# Side chains at the interface of a minibinder and a DinB-like protein

The target was a DinB-like domain-containing protein from the FCB group.

Target sequence: MQSGTSSERSGLAKRFGEVEREVADFFSSLRDDEFVHRVNDAWTPAEHLHHLNIGVSAVAKALGYPKLLPRVLFGRARGPSRTFEAVRDTYRGLLAGGGGATGAYVPPRDDPAAAQVPAHREALLARWGRVNARLVAAAESWTDAHLDRIRLPHPILGKLTVREMLFFTLYHNTHHVAAAKRRLDRFRSET

Starting minibinder: MFNFTKKQQEQYDLILKRAKSVFEFAHEREVERFAKDKGRKPSKKEKKDIKKSQKKILKRYFPGMLDWLGTVIAASGGDDLTSDN

Modelled complex:
């Protein structure tokens, strides 16, 4: 039995709020030239934020479907939800083996003109607020039993319980801030 | 439209077939709920109205669900999303 799983639902909304703010603060803090700077062919900070918007939006949308759909399509969980740490470590292991975003989860390449960067960042951050609010609101209808019993497909991790999908989303958001920070540090060292 | 491998297309088709059967299951459940609530079976017209209402609700979500499902399958590394595991 995961003694902390049932109490973690009440704390998930708080955790999403904390991570939402952390993400917004980081991307807001960058200079305009930093926000859109590309190191080699890696994603820019703007593209990382766009990718996060895509990911959070997809989860929020899935949580809004009638619960009968995922229950029938993907079956019931066979055991308790994994912990946040277990989900994080599984994802990190898959990334180390060469996994990553594919298809519609890859943000469109975007190289805005310098004059457009402030408006572009404002739009991405506004969407960030909206998709996170949608996710938290959608999750409010999910009891702990629903979170641990119903599964959703993840393109890299396979079928996850909804609780595990929320844990993934929390980690994924912080993971991409860290990735963007590494690119930013490289840029700053070269200028 | 998605550019699936043969395996991805087979998974999409099977999950789509399951999704279509969800409408039939939901209809049967609503007919049962009606009977429980009213203490009698629904009339032919009432069954048709239940089916129509169910179709409207699910049509609201179905196009988005199909797009979302195809996106997940196209991005998948080959996991069998159709298994009961």
């Amino acid at each position: 039995m995961q003694s902390g799983t049932s109490s973690e639902r009440s704390g998930l909304a708080k955790r999403f709020g904390e991570v939402e703010r952390e993400v917004a603060d980081f991307f807001s803090s960058l200079r305009d030239d930093e926000f859109v700077h590309r190191v080699n062919d890696a994603w820019t900070p703007a593209e990382h934020l766009h990718h996060l918007n895509i990911g959070v939006s997809a989860v929020a949308k899935a949580l809004g479907y009638p619960k009968l759909l995922p229950r029938v399509l993907f079956g019931r969980a066979r055991g308790p939800s994994r912990t946040f740490e277990a989900v994080r470590d599984t994802y990190r292991g898959l990334l180390a083996g060469g996994g990553g975003a594919t298809g519609a989860y890859v943000p469109p390449r975007d190289d805005p003109a310098a004059a457009q960067v402030p408006a572009h960042r404002e739009a991405l951050l506004a969407r960030w607020g909206r998709v996170n609010a949608r996710l938290v609101a959608a999750a409010e209808s999910w009891t702990d039993a629903h979170l641990d019993r119903i599964r959703l497909p993840h393109p890299i991790l396979g079928k996850l319980t909804v609780r595990e999908m929320l844990f993934f989303t929390l980690y994924h958001n912080t993971h991409h801030v860290a990735a963007a920070k590494r690119r930013l540090d490289r840029f700053r060292s070269e200028t | 439209m998605f550019n699936f491998t043969k395996k991805q297309q087979e998974q999409y088709d099977l999950i789509l077939k399951r999704a279509k059967s969800v409408f039939e299951f939901a209809h049967e459940r609503e007919v049962e709920r009606f009977a429980k609530d009213k203490g009698r079976k629904p009339s032919k017209k009432e069954k048709k109205d239940i089916k129509k209402s169910q179709k409207k609700i699910l049509k609201r979500y179905f196009p988005g669900m199909l797009d979302w499902l195809g996106t997940v399958i196209a991005a998948s590394g080959g996991d069998d999303l159709t298994s009961d595991n």

All structures and outcomes here were computed predictions, not laboratory measurements.

## The face of helix 2

The first mutant carried L58A in the binder's helix 2, where Leu58 had no lasting contact with the target. Introduced into the starting design, it had no clear effect on predicted binding. Ala58 made no lasting contact either, and the starting design remained the parent, the design on which the next mutant was built.

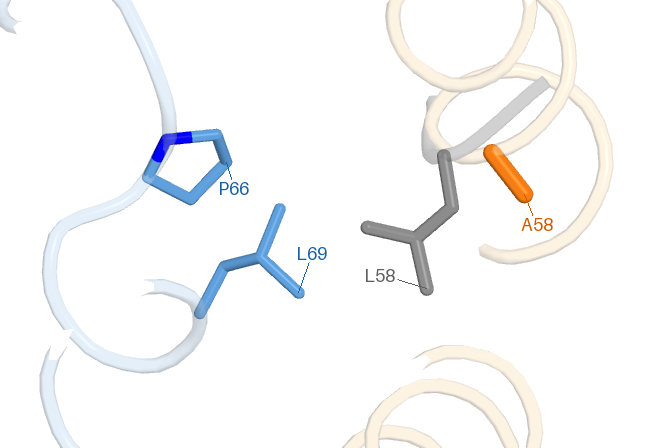
L58A near target Pro66 and Leu69, with the old side chain gray, the new one orange and target residues blue. In every panel, a dashed line is a polar contact in that particular model; the text counts only contacts that most of the models share.

M65L replaced a methionine that lay against target Tyr65 and Leu69 and hydrogen-bonded to Tyr65 through its backbone. Computed binding was on par with the parent's, and the mutation was not kept. Leucine preserved these contacts, apparently an adequate hydrophobic substitute in this parent.

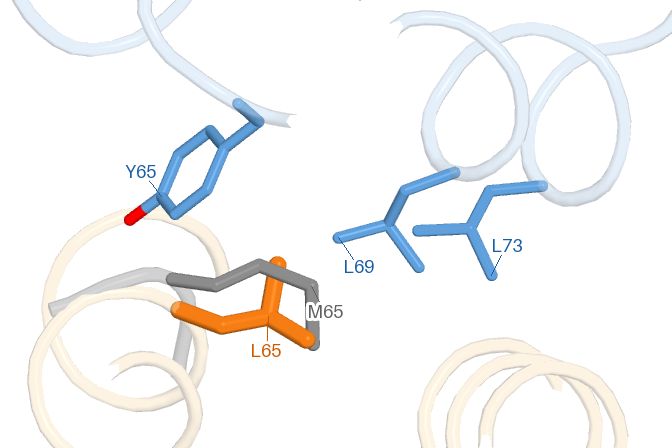
M65L beside target Tyr65, Leu69 and Leu73.

S76V changed a serine that only grazed target Pro155. This mutant was predicted to associate less readily than the parent and was dropped. It could not be placed reliably on the target, so no contacts explained the loss.

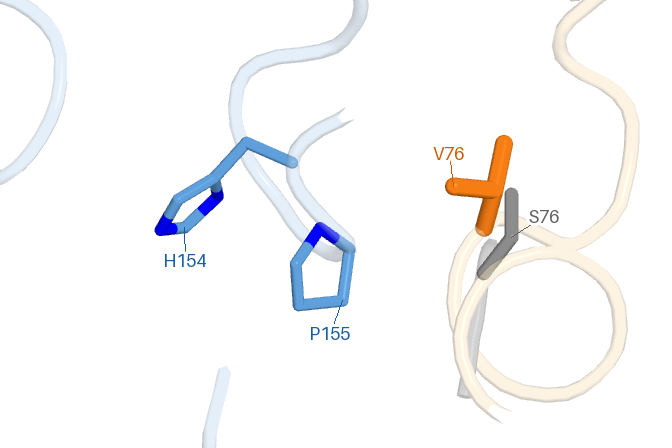
S76V near target His154 and Pro155.

F62M replaced a phenylalanine with no consistent target contact. It greatly improved predicted binding, and the mutant became the parent. Met62 reached target Leu73, and binder Met65 gained target Phe74. Binder Trp68 traded target Tyr65 for Lys61 and a hydrogen bond to the Ala58 backbone, while binder Val22 left target Leu68 and Leu69. A flexible methionine probably fitted this hydrophobic patch better than a rigid ring.

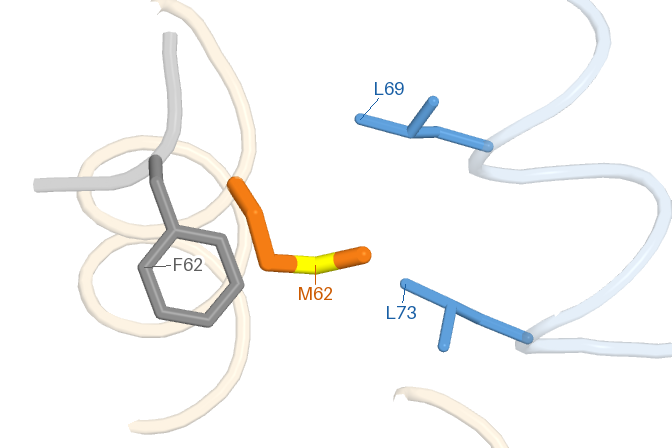
F62M with target Leu69 and Leu73.

M65F and V72I came together. Binder Met65 had touched target Tyr65, Leu69, Leu73 and Phe74, and binder Val72 had touched target Pro153, His154 and Pro155. Modelled binding was far weaker than that of the parent, which stayed. Phe65 lost target Phe74 and Ile72 lost target His154. Extra bulk may have disturbed a close fit, though neither mutation could be blamed alone.

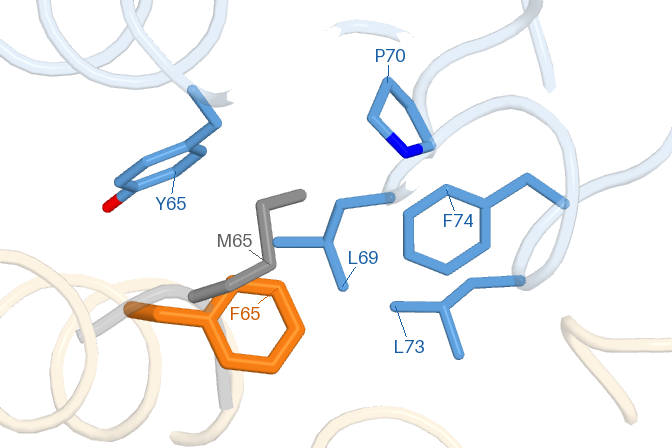
M65F among target Tyr65, Leu69, Pro70, Leu73 and Phe74.

## Helix 1 and the C-terminal loop

A19I in helix 1 was paired with S83W in the binder's terminal loop. Ala19 had brushed target Leu73, while Ser83 had hydrogen-bonded to target Arg151 and Lys159. The mutant was expected to associate much less readily and was set aside. Ile19 rested on target Leu73, but Trp83 only skimmed the surface, and binder Met65 lost target Phe74. The losses plausibly outweighed the added packing.

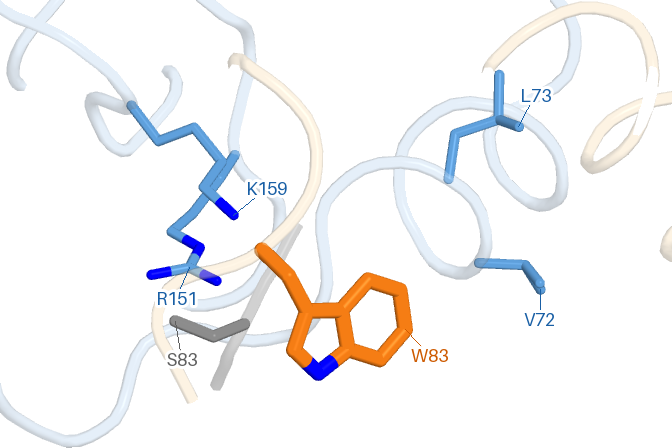
S83W with target Val72, Leu73, Arg151 and Lys159.

R29E reversed the charge of a helix 1 arginine that had no stable target partner. It strongly improved computed binding and was carried forward with F62M. Glu29 formed salt bridges with target Arg71 and Arg76, and binder Met62 added target Leu69. The reversal likely replaced repulsion from this basic patch with attraction.

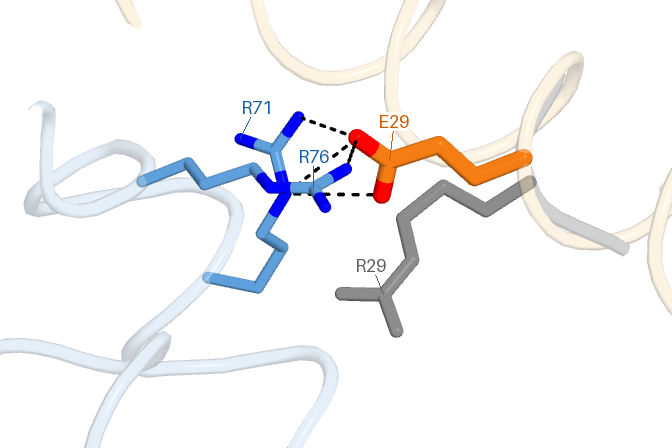
R29E with target Arg71 and Arg76, the old binder laid onto the new pose.

F23A removed a helix 1 ring that rested on target Val72. Predicted binding was far weaker than the parent's, so Phe23 stayed. Ala23 made no lasting contact, binder Glu29 lost target Arg76, and binder Gln54 and Leu58 lost target Leu68. The ring may have helped seat both helices.

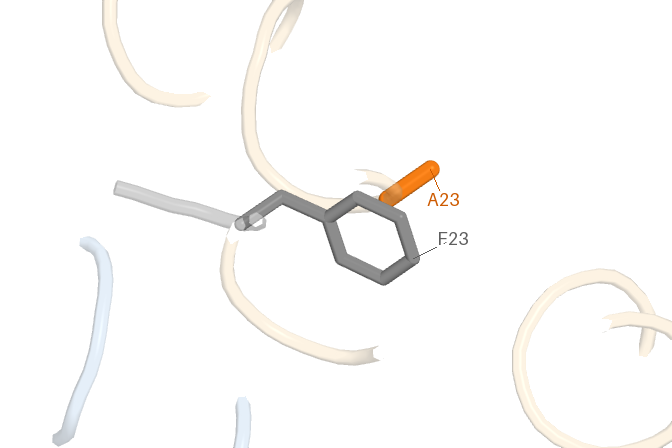
F23A, with the old binder overlaid on the new pose.

## Helix 2 and loop residue Asp84

M65I altered the methionine lying across target Tyr65, Leu69, Leu73 and Phe74. It severely impaired modelled binding and was rejected. Ile65 missed target Phe74, the binder shifted, and its Glu29 lost target Arg76. Leucine had been tolerated, albeit in an earlier parent, so isoleucine's branching next to the backbone was a plausible cause.

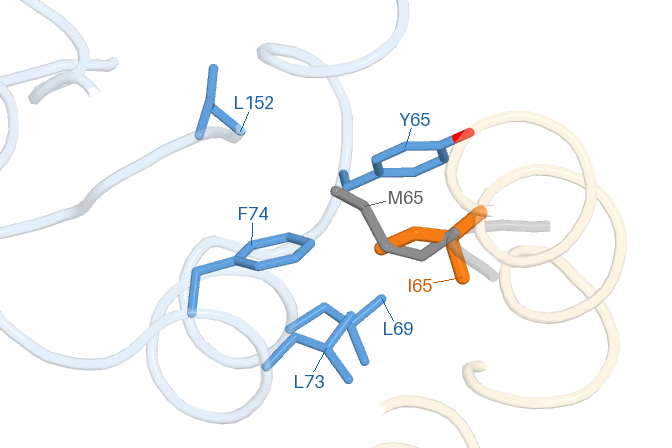
M65I amid target Tyr65, Leu69, Leu73, Phe74 and Leu152.

I57A was combined with D84S. Ile57 had covered target Pro66 and Leu68, and Asp84 had formed salt bridges with target Arg78, Arg151 and Lys159. Computed binding fell far below the parent's, and neither mutation was kept. Ala57 lost contact, while Ser84 made only a backbone hydrogen bond to target Arg151. Lost packing, lost charge or both could have been responsible.

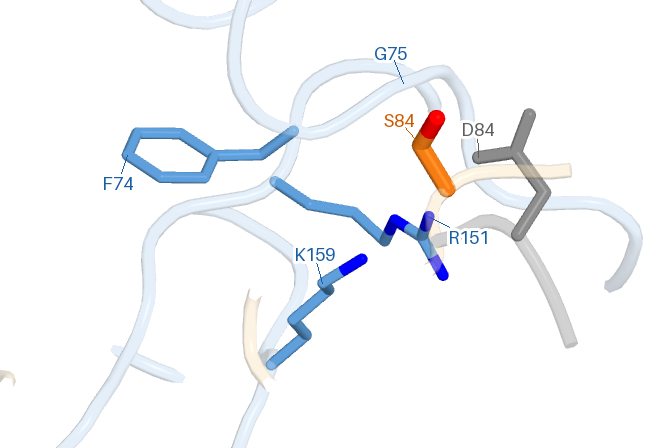
D84S near target Phe74, Gly75, Arg151 and Lys159, the old binder overlaid on the new pose.

V72A and D84T changed the binder valine on target Pro153, His154 and Pro155, along with the same salt-bridging aspartate. This mutant was predicted to associate far less readily and was discarded. Ala72 retained only target Pro153, and Thr84 touched target Gly75 without salt bridges. Reduced coverage of the proline-containing segment may have contributed, but the mutations were not tested separately.

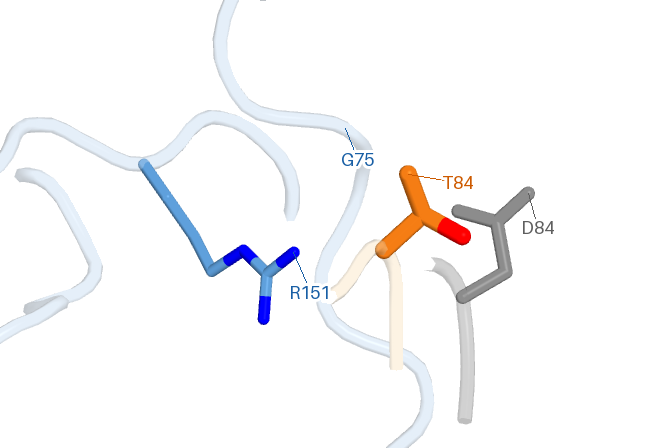
D84T near target Gly75 and Arg151, the old binder superposed on the new pose.

L58N and Y61L were made together. In this parent Leu58 touched target Leu68 and Leu69, and Tyr61 touched target Tyr65, Pro66 and Leu69. The pair sharply impaired predicted binding and was dropped. Asn58 had no stable contact and Leu61 kept only target Pro66. The binder moved and its Glu29 salt bridges broke, perhaps because helix 2 had lost hydrophobic support.

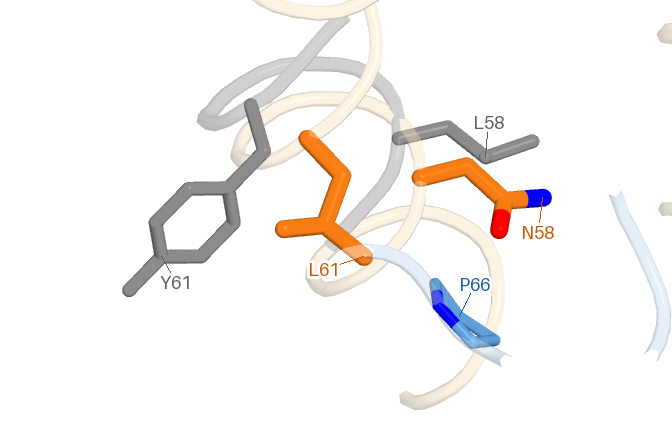
Y61L and L58N with target Pro66, the old binder laid onto the new pose.

Y61L was then made alone, removing the same ring from target Tyr65, Pro66 and Leu69. Modelled binding was again far weaker, and the parent stayed. Leu61 held only target Pro66, and the shifted binder again lost its Glu29 bridges. Y61L therefore sufficed for a large loss, possibly through leucine's shorter reach, and the cost of L58N remained unknown.

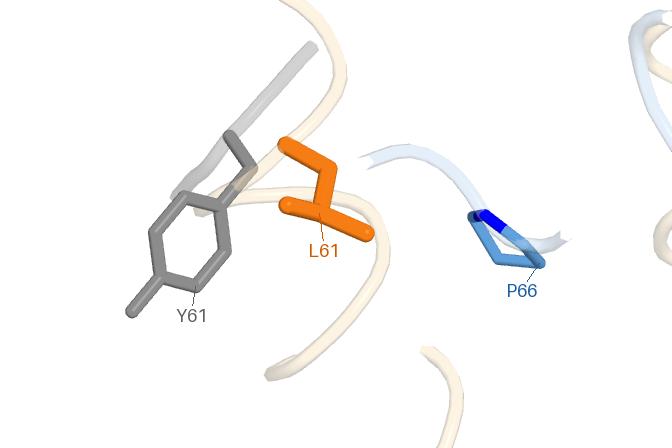
Y61L with target Pro66, the old binder superposed on the new pose.

## The hydrophobic patch and its rim

E29I and L69F replaced the glutamate paired with target Arg71 and Arg76 and the binder leucine on target Phe74. The mutant was expected to associate far less readily and was not retained. Ile29 lay against target Leu68 and Arg71, while Phe69 touched target Phe74 and Pro153. New packing probably could not replace the salt bridges, although the larger ring might also have hurt.

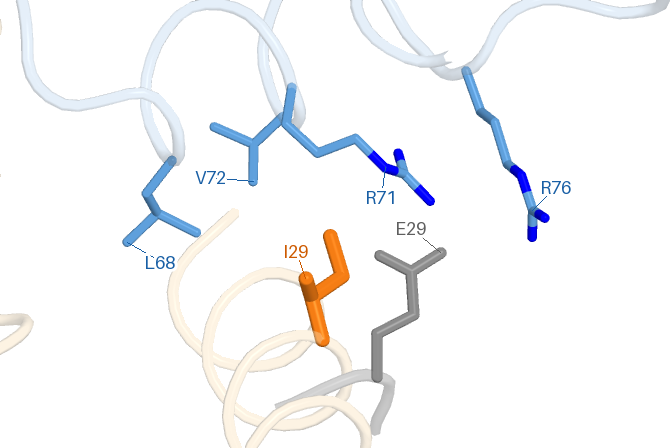
E29I with target Leu68, Arg71, Val72 and Arg76.

W68H shrank a side chain that touched target Lys61, Ala62, Phe74, Leu152 and Pro153 and hydrogen-bonded to the target's Ala58 backbone. It left predicted binding about the same, and the parent stayed. His68 kept only target Ala62, and binder Asp84 lost its bridges to target Arg151 and Lys159. The contacts did not explain this tolerance, which suggested that the lost interactions were dispensable here.

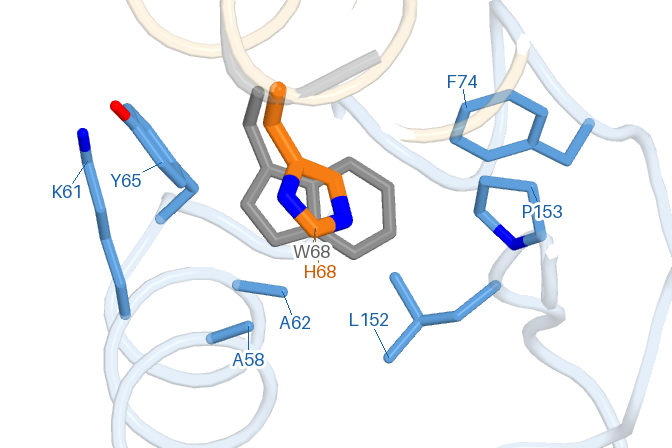
W68H among target Ala58, Lys61, Ala62, Tyr65, Phe74, Leu152 and Pro153.

V22N was paired with L81Y. Val22 had touched target Arg71 and Val72, and loop residue Leu81 had touched target Pro153 and Gly158. Computed binding was stronger than the parent's, and both mutations were carried forward. In a shifted pose, Asn22 stayed on target Val72 and hydrogen-bonded to its backbone, Tyr81 met target Ala101, His154 and Ile156, and binder Ile15 gained target Phe74. The amide's hydrogen bond, the ring's broader surface or both may have helped, even as binder Asp84 lost target Arg151 and Lys159.

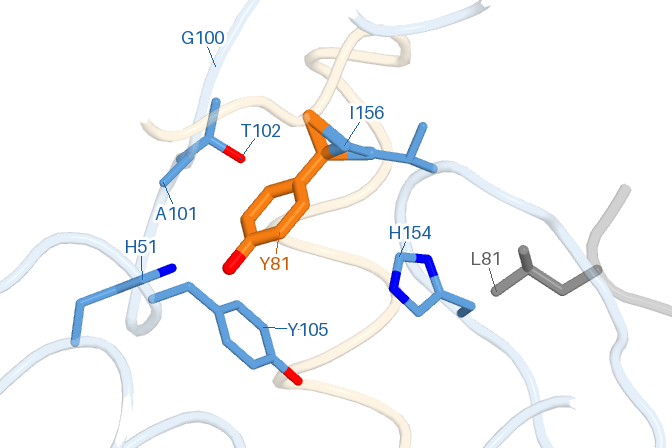
L81Y near target His51, Ala101, Tyr105, His154 and Ile156, the old binder overlaid on the new pose.

Y61E put an acid in place of the ring on target Tyr65, Pro66 and Leu69. The mutant was predicted to associate about as readily as the parent and was not adopted. Glu61 kept target Pro66 and Leu69, and binder Asp84 gained a salt bridge with target Arg78. Retaining target Leu69 and the pose may explain the contrast with Y61L, though the parents differed.

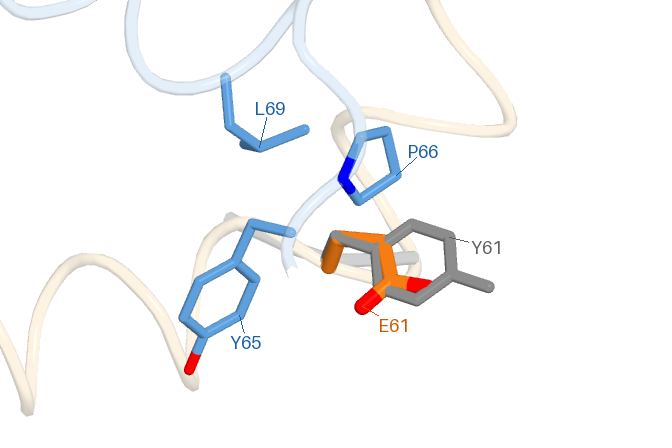
Y61E beside target Tyr65, Pro66 and Leu69.

T71M lengthened a helix 2 residue in glancing contact with target Ala104 and Tyr105. It had no appreciable effect on modelled binding and was not kept. Met71 settled against both residues, so extra packing there seemed to add little.

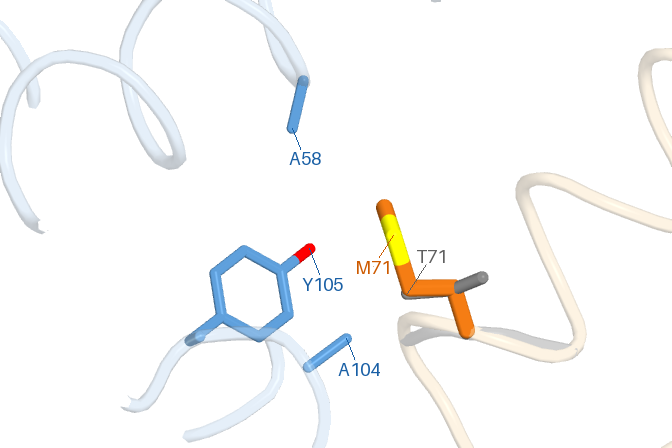
T71M with target Ala58, Ala104 and Tyr105.

## The whole interface

The best design carried V22N, R29E, F62M and L81Y. It was predicted to bind far better than the start, with a confidently modelled interface.

Final minibinder: MFNFTKKQQEQYDLILKRAKSNFEFAHEEEVERFAKDKGRKPSKKEKKDIKKSQKKILKRYMPGMLDWLGTVIAASGGDDYTSDN

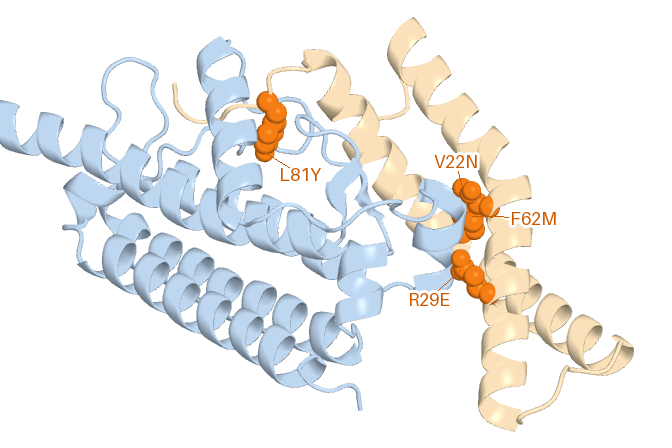
The final complex, with the target pale blue, the binder pale orange and side chains that differ from the start as orange spheres.

The predictions favored flexible hydrophobic side chains, binder Met62 and Met65, on the target patch of Tyr65, Leu69, Leu73 and Phe74. They also favored an acid at binder position 29 facing target Arg71 and Arg76, and the bulk of binder Phe23 on target Val72. Binder Asn22 and Tyr81 were favored as a pair. Support for keeping binder Ile57, Val72, Ser83 and Asp84 came only from double mutants, while W68H, Y61E and T71M made little difference.

On the binder, the predictions disfavored shrinking Phe23 to alanine, leucine at position 61, isoleucine at 65 and valine at 76. Many of the large predicted losses also broke a salt bridge from binder Glu29, which suggested that this target is best served by hydrophobic packing that keeps the acid within reach of its arginines.